# Fitting a nanobody to the helices and loop of an ABM domain

The target, an ABM domain-containing protein from Actinomycetes, posed a problem of mixed chemistry. Its helices presented nonpolar side chains beside arginines and a glutamine, while a neighbouring loop offered acidic groups and exposed backbone. A binder had to cover the nonpolar surface without depriving these polar groups of partners.

Target sequence: MLVVTRLRTPSGPDTPSGPGNPDPAAEQGLREGLLRALAILAAKPGYVGGGVGRNIDDPTLWVLTTHWKNVGSYRRALGSYEGKMHIQPLMVHALDEPSAYEVVEEGTDLNEARSRSLG

Starting nanobody: EVQLVESGGGLVQPGRSLTLSCAASGFTSDYFVSGWYRQAPGKQRELVAAIQRTRTKYADSVKGRFTISRDNAKNSIYLQMNSLRPEDTALYYCAIWFAEIGSFPSDEDDVYWGQGTQVTVSS

In silico complex, binder last:
Amino acid sequence: MLVVTRLRTPSGPDTPSGPGNPDPAAEQGLREGLLRALAILAAKPGYVGGGVGRNIDDPTLWVLTTHWKNVGSYRRALGSYEGKMHIQPLMVHALDEPSAYEVVEEGTDLNEARSRSLG
Amino acid sequence: EVQLVESGGGLVQPGRSLTLSCAASGFTSDYFVSGWYRQAPGKQRELVAAIQRTRTKYADSVKGRFTISRDNAKNSIYLQMNSLRPEDTALYYCAIWFAEIGSFPSDEDDVYWGQGTQVTVSS
Repeated sequence: MLVVTRLRTPSGPDTPSGPGNPDPAAEQGLREGLLRALAILAAKPGYVGGGVGRNIDDPTLWVLTTHWKNVGSYRRALGSYEGKMHIQPLMVHALDEPSAYEVVEEGTDLNEARSRSLG
Repeated sequence: EVQLVESGGGLVQPGRSLTLSCAASGFTSDYFVSGWYRQAPGKQRELVAAIQRTRTKYADSVKGRFTISRDNAKNSIYLQMNSLRPEDTALYYCAIWFAEIGSFPSDEDDVYWGQGTQVTVSS
């Protein structure tokens, strides 16, 4: 399971937010929050690896990436006390886009080309 | 601890409407996937509708008749059921989970379930 969450630095009251123009206080808060989130996730069962990054062209765009043994490990990590307290509040800054992917390697036999069944 | 309480079920005639409500307590976020499942007697539980942020998904059998919505201020999830049919008769469950809106939780997943509210569509 690969999880890729992109986030936007929030706007400050005194500094307009946009590409190449982050609010310094908001950026520091997001940076600290994401590094804390990564540390919490790295201590959870089923964690394989991950990282925090900032886009090299757009300093208002950040990424939290994680790799998990399975989707259940990821769900349990986010549903934990620490997940609820320290990770969930960050997700208000996440872009509204899909974030969870199955791992594909040479020889992976994917299911039929459609969304997973919901029922 | 998250707790989910469904309400709004009942007995209605075909062609009528119902609104199901699910009050969530203890923890809420629109980053969670919120959904409605149903189980008819002798059948497996199936997804009816799901919502995550602004993204929605519906079972083919309910598209155009049912609408899921979320009220973040009230920590509540709603299912508006219009043009009800006898085959909609089931126990309806509210559920909350992580990952993707299209990622069906397995038996091993952490899913928060309500206890269910009965909907019966009969003449």

All structures and effects on binding described here were computed by a predictive model, not measured in a laboratory. Residues are numbered sequentially along each chain, without an antibody numbering scheme.

Initially, the nanobody's CDR1 loop lay against target Q88 and M91, CDR2 gathered around target D96, and CDR3 reached from target R75 to A100. Each mutant was made from, and compared with, the working design, meaning the best so far. All edits were in the binder.

## 1. W97→Y + E100→P + D107→P

The CDR3 edits W97→Y + E100→P + D107→P were predicted to improve binding and entered the working design. Binder E100 had hydrogen-bonded to the backbone of target S99 and A100. Proline instead nestled against target V3, V71, Y74 and A100, a largely nonpolar patch plausibly better suited to its ring than to a carboxylate.

The pose shifted, binder Y97 settled against target R75, and binder I101 paired its backbone with that of target S99. Binder position 107 made no lasting contact before or after. No single edit could be credited from this mutant alone.

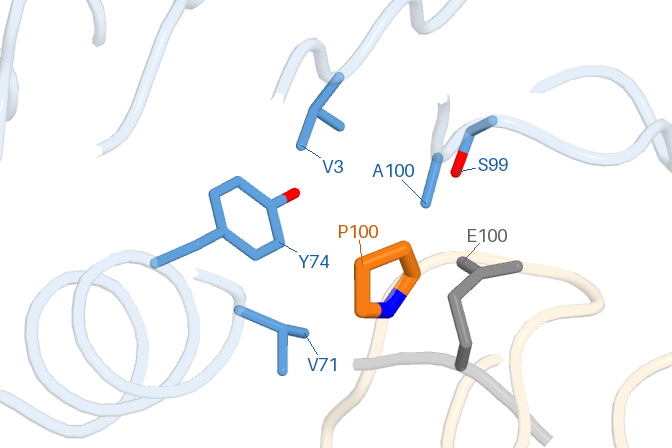
E100→P near target V3, V71, Y74 and A100, with the old binder overlaid on the new pose, the old side chain gray, the new one orange and target residues blue. The close-ups each come from a single predicted structure, whose polar contacts are dashed; a bond that most other predictions lack is treated as absent in the text.

## 2. F32→Y + P107→D

F32→Y + P107→D came out behind in the prediction and was dropped. In CDR1, residue 32 exchanged packing against target Q88 for a hydrogen bond to it, while binder F98 lost touch with target Y74. Although binder residue 107 stayed off the interface, removing its proline may have loosened CDR3.

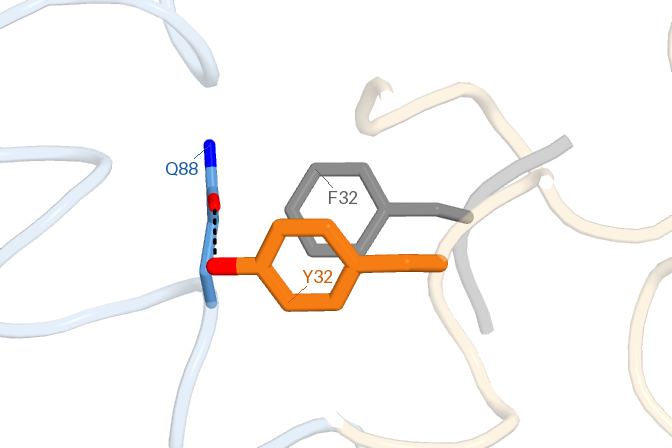
F32→Y beside target Q88.

## 3. F98→T + S103→R + D110→T

Predicted binding was greatly impaired by F98→T + S103→R + D110→T, which was discarded. No reliable pose emerged. In CDR3, F98 had covered target Y74, L78, Q88 and M91, D110 had made a backbone hydrogen bond with target R75, and S103 had grazed target A100. Losing the phenyl ring, or making the loop more positive near target arginines, could have been responsible.

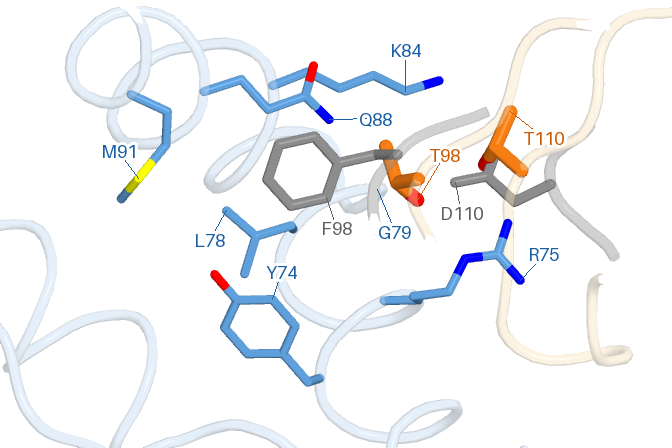
F98→T + D110→T overlaid on the earlier pose, near target Y74, R75, L78 and Q88.

## 4. Y97→W + A99→V + P100→E

The mutant Y97→W + A99→V + P100→E came out far behind in the prediction and was set aside. Binder V99 leaned on target R75 and binder E100 formed a salt bridge with it, but binder W97 lost that contact and F98 lost its backbone hydrogen bond there. The new charge pair apparently could not compensate for the disturbed fit of CDR3.

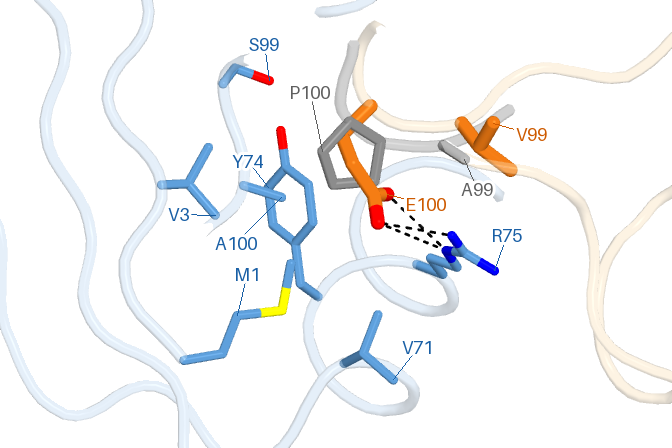
P100→E + A99→V among target M1, Y74, R75 and A100.

## 5. R53→K + A99→W

R53→K + A99→W was predicted to impair binding severely and was not kept. In CDR2, R53 had hydrogen-bonded to the backbone of target M91 and A94. Lysine, lacking arginine's broad array of donors, only rested against target D96. Bulky binder W99 reached target M1, Y74 and A100, but the pose moved and CDR3 lost backbone bonds with target R75 and S99. Either edit could have been costly.

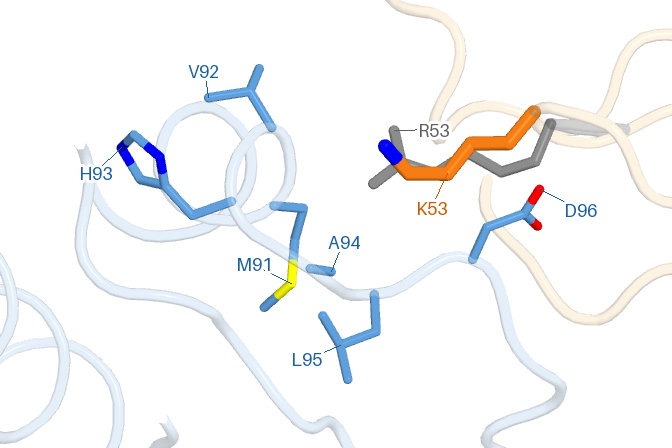
R53→K along target residues M91 to D96.

## 6. I101→L

The single edit I101→L came out behind in the prediction, so isoleucine stayed. This CDR3 residue had bonded through its backbone to target S99, whereas leucine made no persistent contact. Isoleucine branches closer to the main chain and may have favoured the extended shape needed for that pairing.

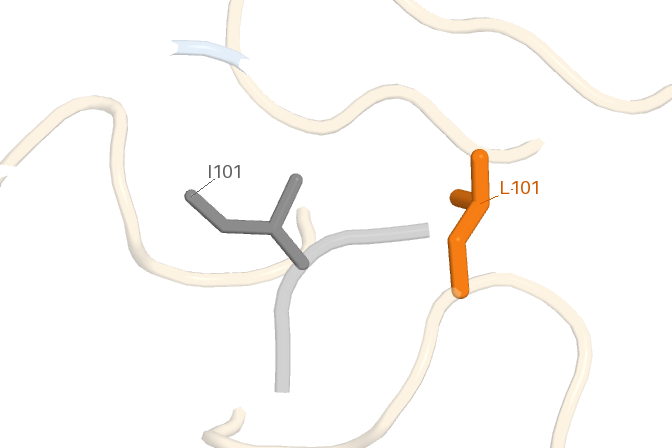
I101→L with the old binder overlaid on the new pose and no target residue near enough to draw.

## 7. Y31→E + Y97→F

With Y31→E + Y97→F, predicted binding was sharply impaired, and the working design stood. The mutant could not be placed with confidence. Binder Y31 had rested on target M91, and binder Y97 on target R75. A carboxylate beside methionine was a plausible liability, although the hydroxyl removed at position 97 may also have mattered.

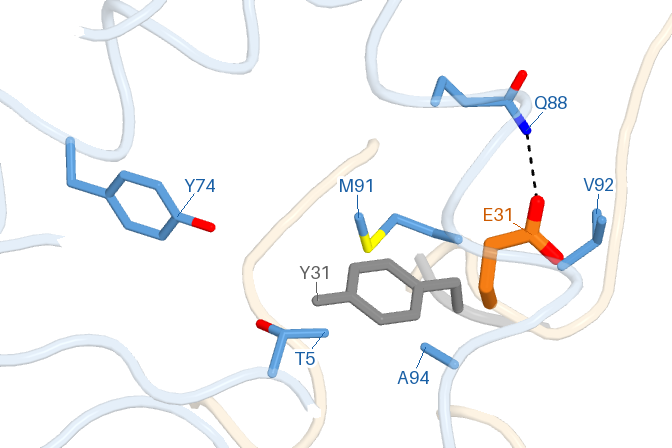
Y31→E near target Q88, M91 and V92.

## 8. Y97→W

The reversion Y97→W alone was predicted to impair binding, and tyrosine was retained. Tryptophan gave up the packing against target R75. Binder F98 slipped from target Y74 and M91 towards G79, and binder T54 lost a backbone bond with target D96. Tyrosine's smaller ring seemed to fit better beside the arginine.

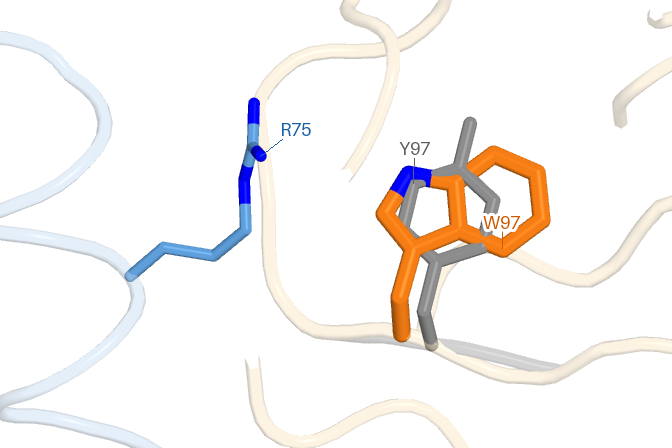
Y97→W beside target R75.

## 9. R53→Q + F98→L

In the prediction, R53→Q + F98→L came out behind and went no further. Binder Q53 kept the hydrogen bond to the backbone of target A94 but lost that to M91. Binder L98 still met target R75, L78 and Q88, while releasing Y74 and M91. The effects of the two edits could not be separated.

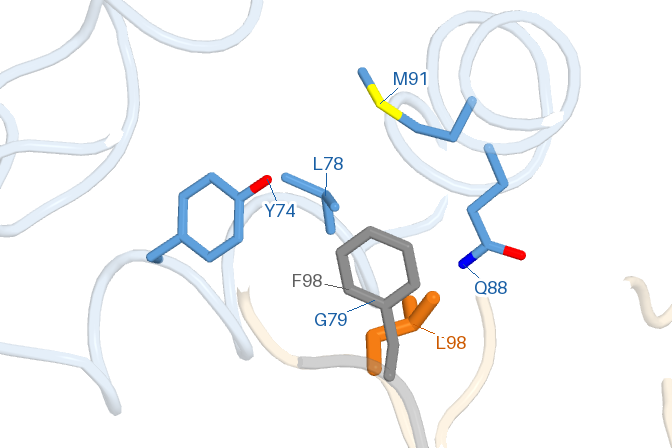
F98→L among target Y74, L78, Q88 and M91.

## 10. Y31→F + F32→Y

The CDR1 exchange Y31→F + F32→Y came out ahead in the prediction and became the working design. Binder F31 extended its packing from target M91 to Q88 and V92, while binder Y32 both touched and hydrogen-bonded to target Q88. Moving the hydroxyl plausibly matched each ring to its surroundings. Since F32→Y had also appeared in mutant 2, that edit did not by itself guarantee a gain.

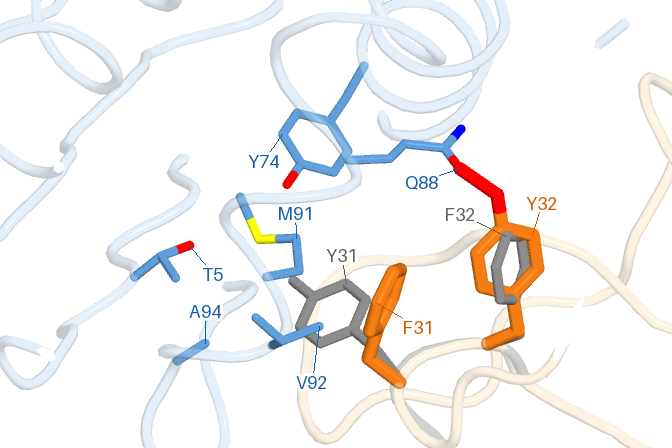
Y31→F + F32→Y near target Q88, M91 and V92.

## 11. S103→I + S106→A + E108→K

S103→I + S106→A + E108→K was predicted to impair binding greatly and was rejected. All three CDR3 residues had only brushed the target. Binder I103 now packed against target A100 and binder A106 skimmed target R75, but binder K108 made no stable contact and D110 lost its backbone bond with that arginine. Reversing a negative charge near this basic residue may have outweighed the added packing.

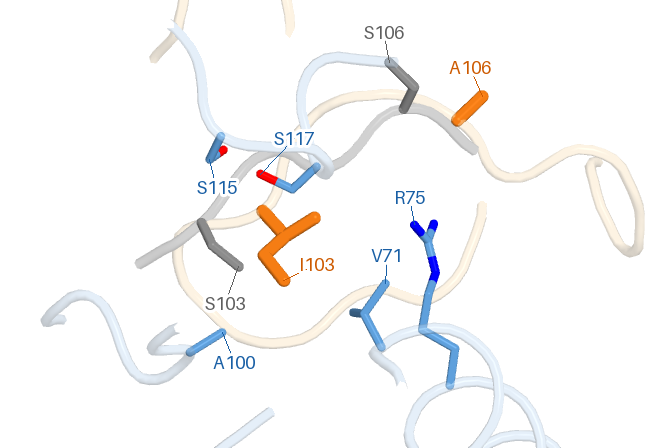
S103→I + S106→A near target R75, A100 and S117.

## 12. Y32→F + R53→I + D110→T

The combination Y32→F + R53→I + D110→T fell far behind in the prediction and was abandoned. Its pose was uncertain. The replaced residues had hydrogen-bonded, respectively, to target Q88, to the backbone of target M91, V92 and A94, and to target R75. Phenylalanine and isoleucine side chains cannot form such bonds, which may partly explain the result.

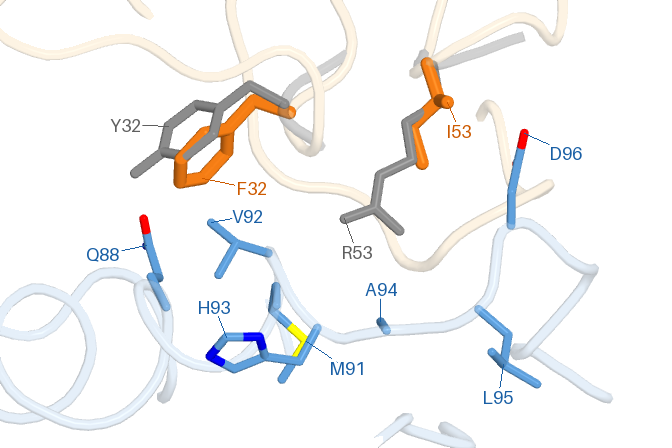
R53→I + Y32→F overlaid on the earlier pose, near target Q88, M91, A94 and D96.

## 13. F98→I

F98→I was predicted to improve binding and was carried forward. In CDR3, isoleucine preserved the backbone bond with target R75 and the packing against target L78, but relinquished target Y74 and Q88. The contacts did not explain the gain, although a compact, branched residue may have suited the loop's shape.

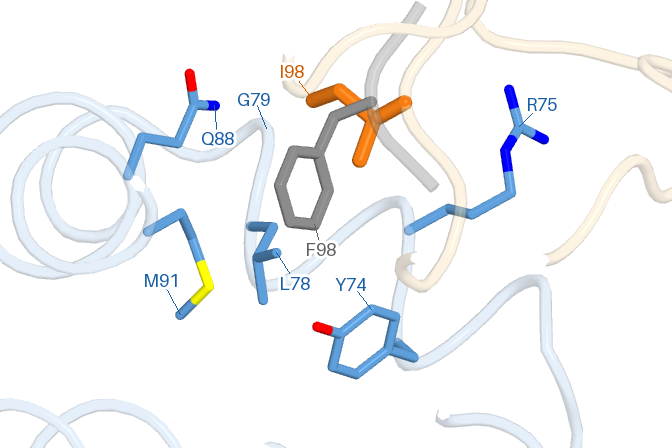
F98→I among target Y74, R75, L78 and Q88.

## 14. I98→A + F104→M + Y112→D

The CDR3 mutant I98→A + F104→M + Y112→D came out far behind in the prediction and was not adopted. Binder A98 kept isoleucine's partners, binder M104 settled on target L118, and binder D112 lost a glancing contact with target K84. Farther away, CDR2 lost contacts with target A94, D96 and E97. Alanine may have been too small to support the pose, though its effect was not isolated.

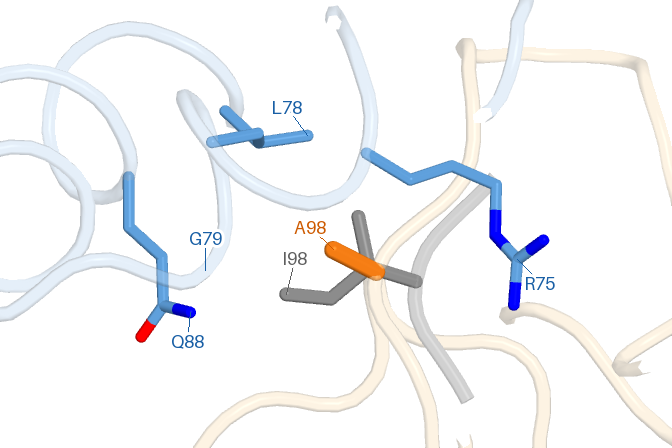
I98→A beside target R75, L78, G79 and Q88.

## 15. T54→N + Y97→D

T54→N + Y97→D strongly impaired predicted binding, leaving the working design unchanged. No dependable complex was obtained. In CDR2, T54 had held target D96 through both backbone and side chain, while binder Y97 by then only grazed target R75. Disturbing that polar grip or replacing an aromatic support of CDR3 with a charge could each have contributed.

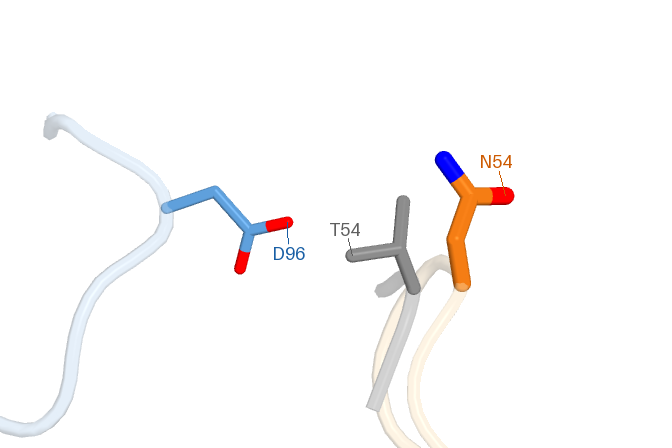
T54→N beside target D96.

## What the target wanted

The best design was mutant 13, which came out far ahead of the start in the prediction and had a confidently modelled interface. It carried Y31→F + F32→Y + W97→Y + F98→I + E100→P + D107→P.

Final sequence: EVQLVESGGGLVQPGRSLTLSCAASGFTSDFYVSGWYRQAPGKQRELVAAIQRTRTKYADSVKGRFTISRDNAKNSIYLQMNSLRPEDTALYYCAIYIAPIGSFPSPEDDVYWGQGTQVTVSS

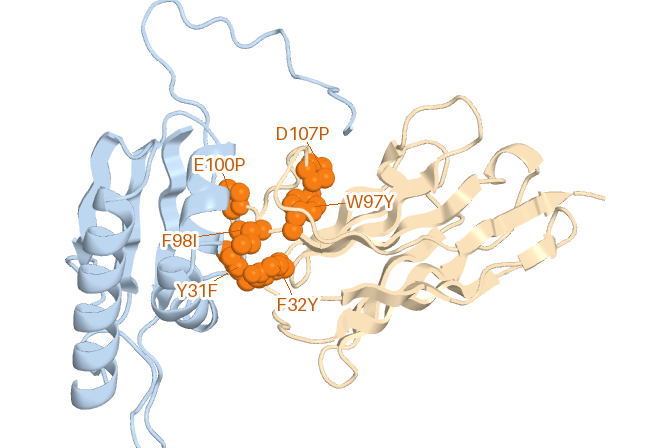
The final complex, with the target pale blue, the binder pale orange and side chains differing from the start as orange spheres.

The predictions favoured compact nonpolar residues in CDR3: I98 against target L78, P100 on the patch around target V71 and Y74, and I101 pairing its backbone with target S99. Tyrosine was preferred to tryptophan at binder position 97. In CDR1, the favoured pair was a plain aromatic ring at 31 against target M91 and a tyrosine at 32 bonding to target Q88.

Complementary polar groups completed the modelled interface. Binder R53 bonded to target backbone, binder T54 and R55 held target D96, binder D109 formed salt bridges with target R75 and R76, and the backbone of binder D110 also engaged target R75. Mostly through combined edits, the predictions argued against replacing binder R53, putting a small residue at 98, enlarging 99, placing acids at 31, 97 or 100, and adding positive charge to CDR3. Extra contacts tended not to help predicted binding when backbone hydrogen bonds were lost without replacement.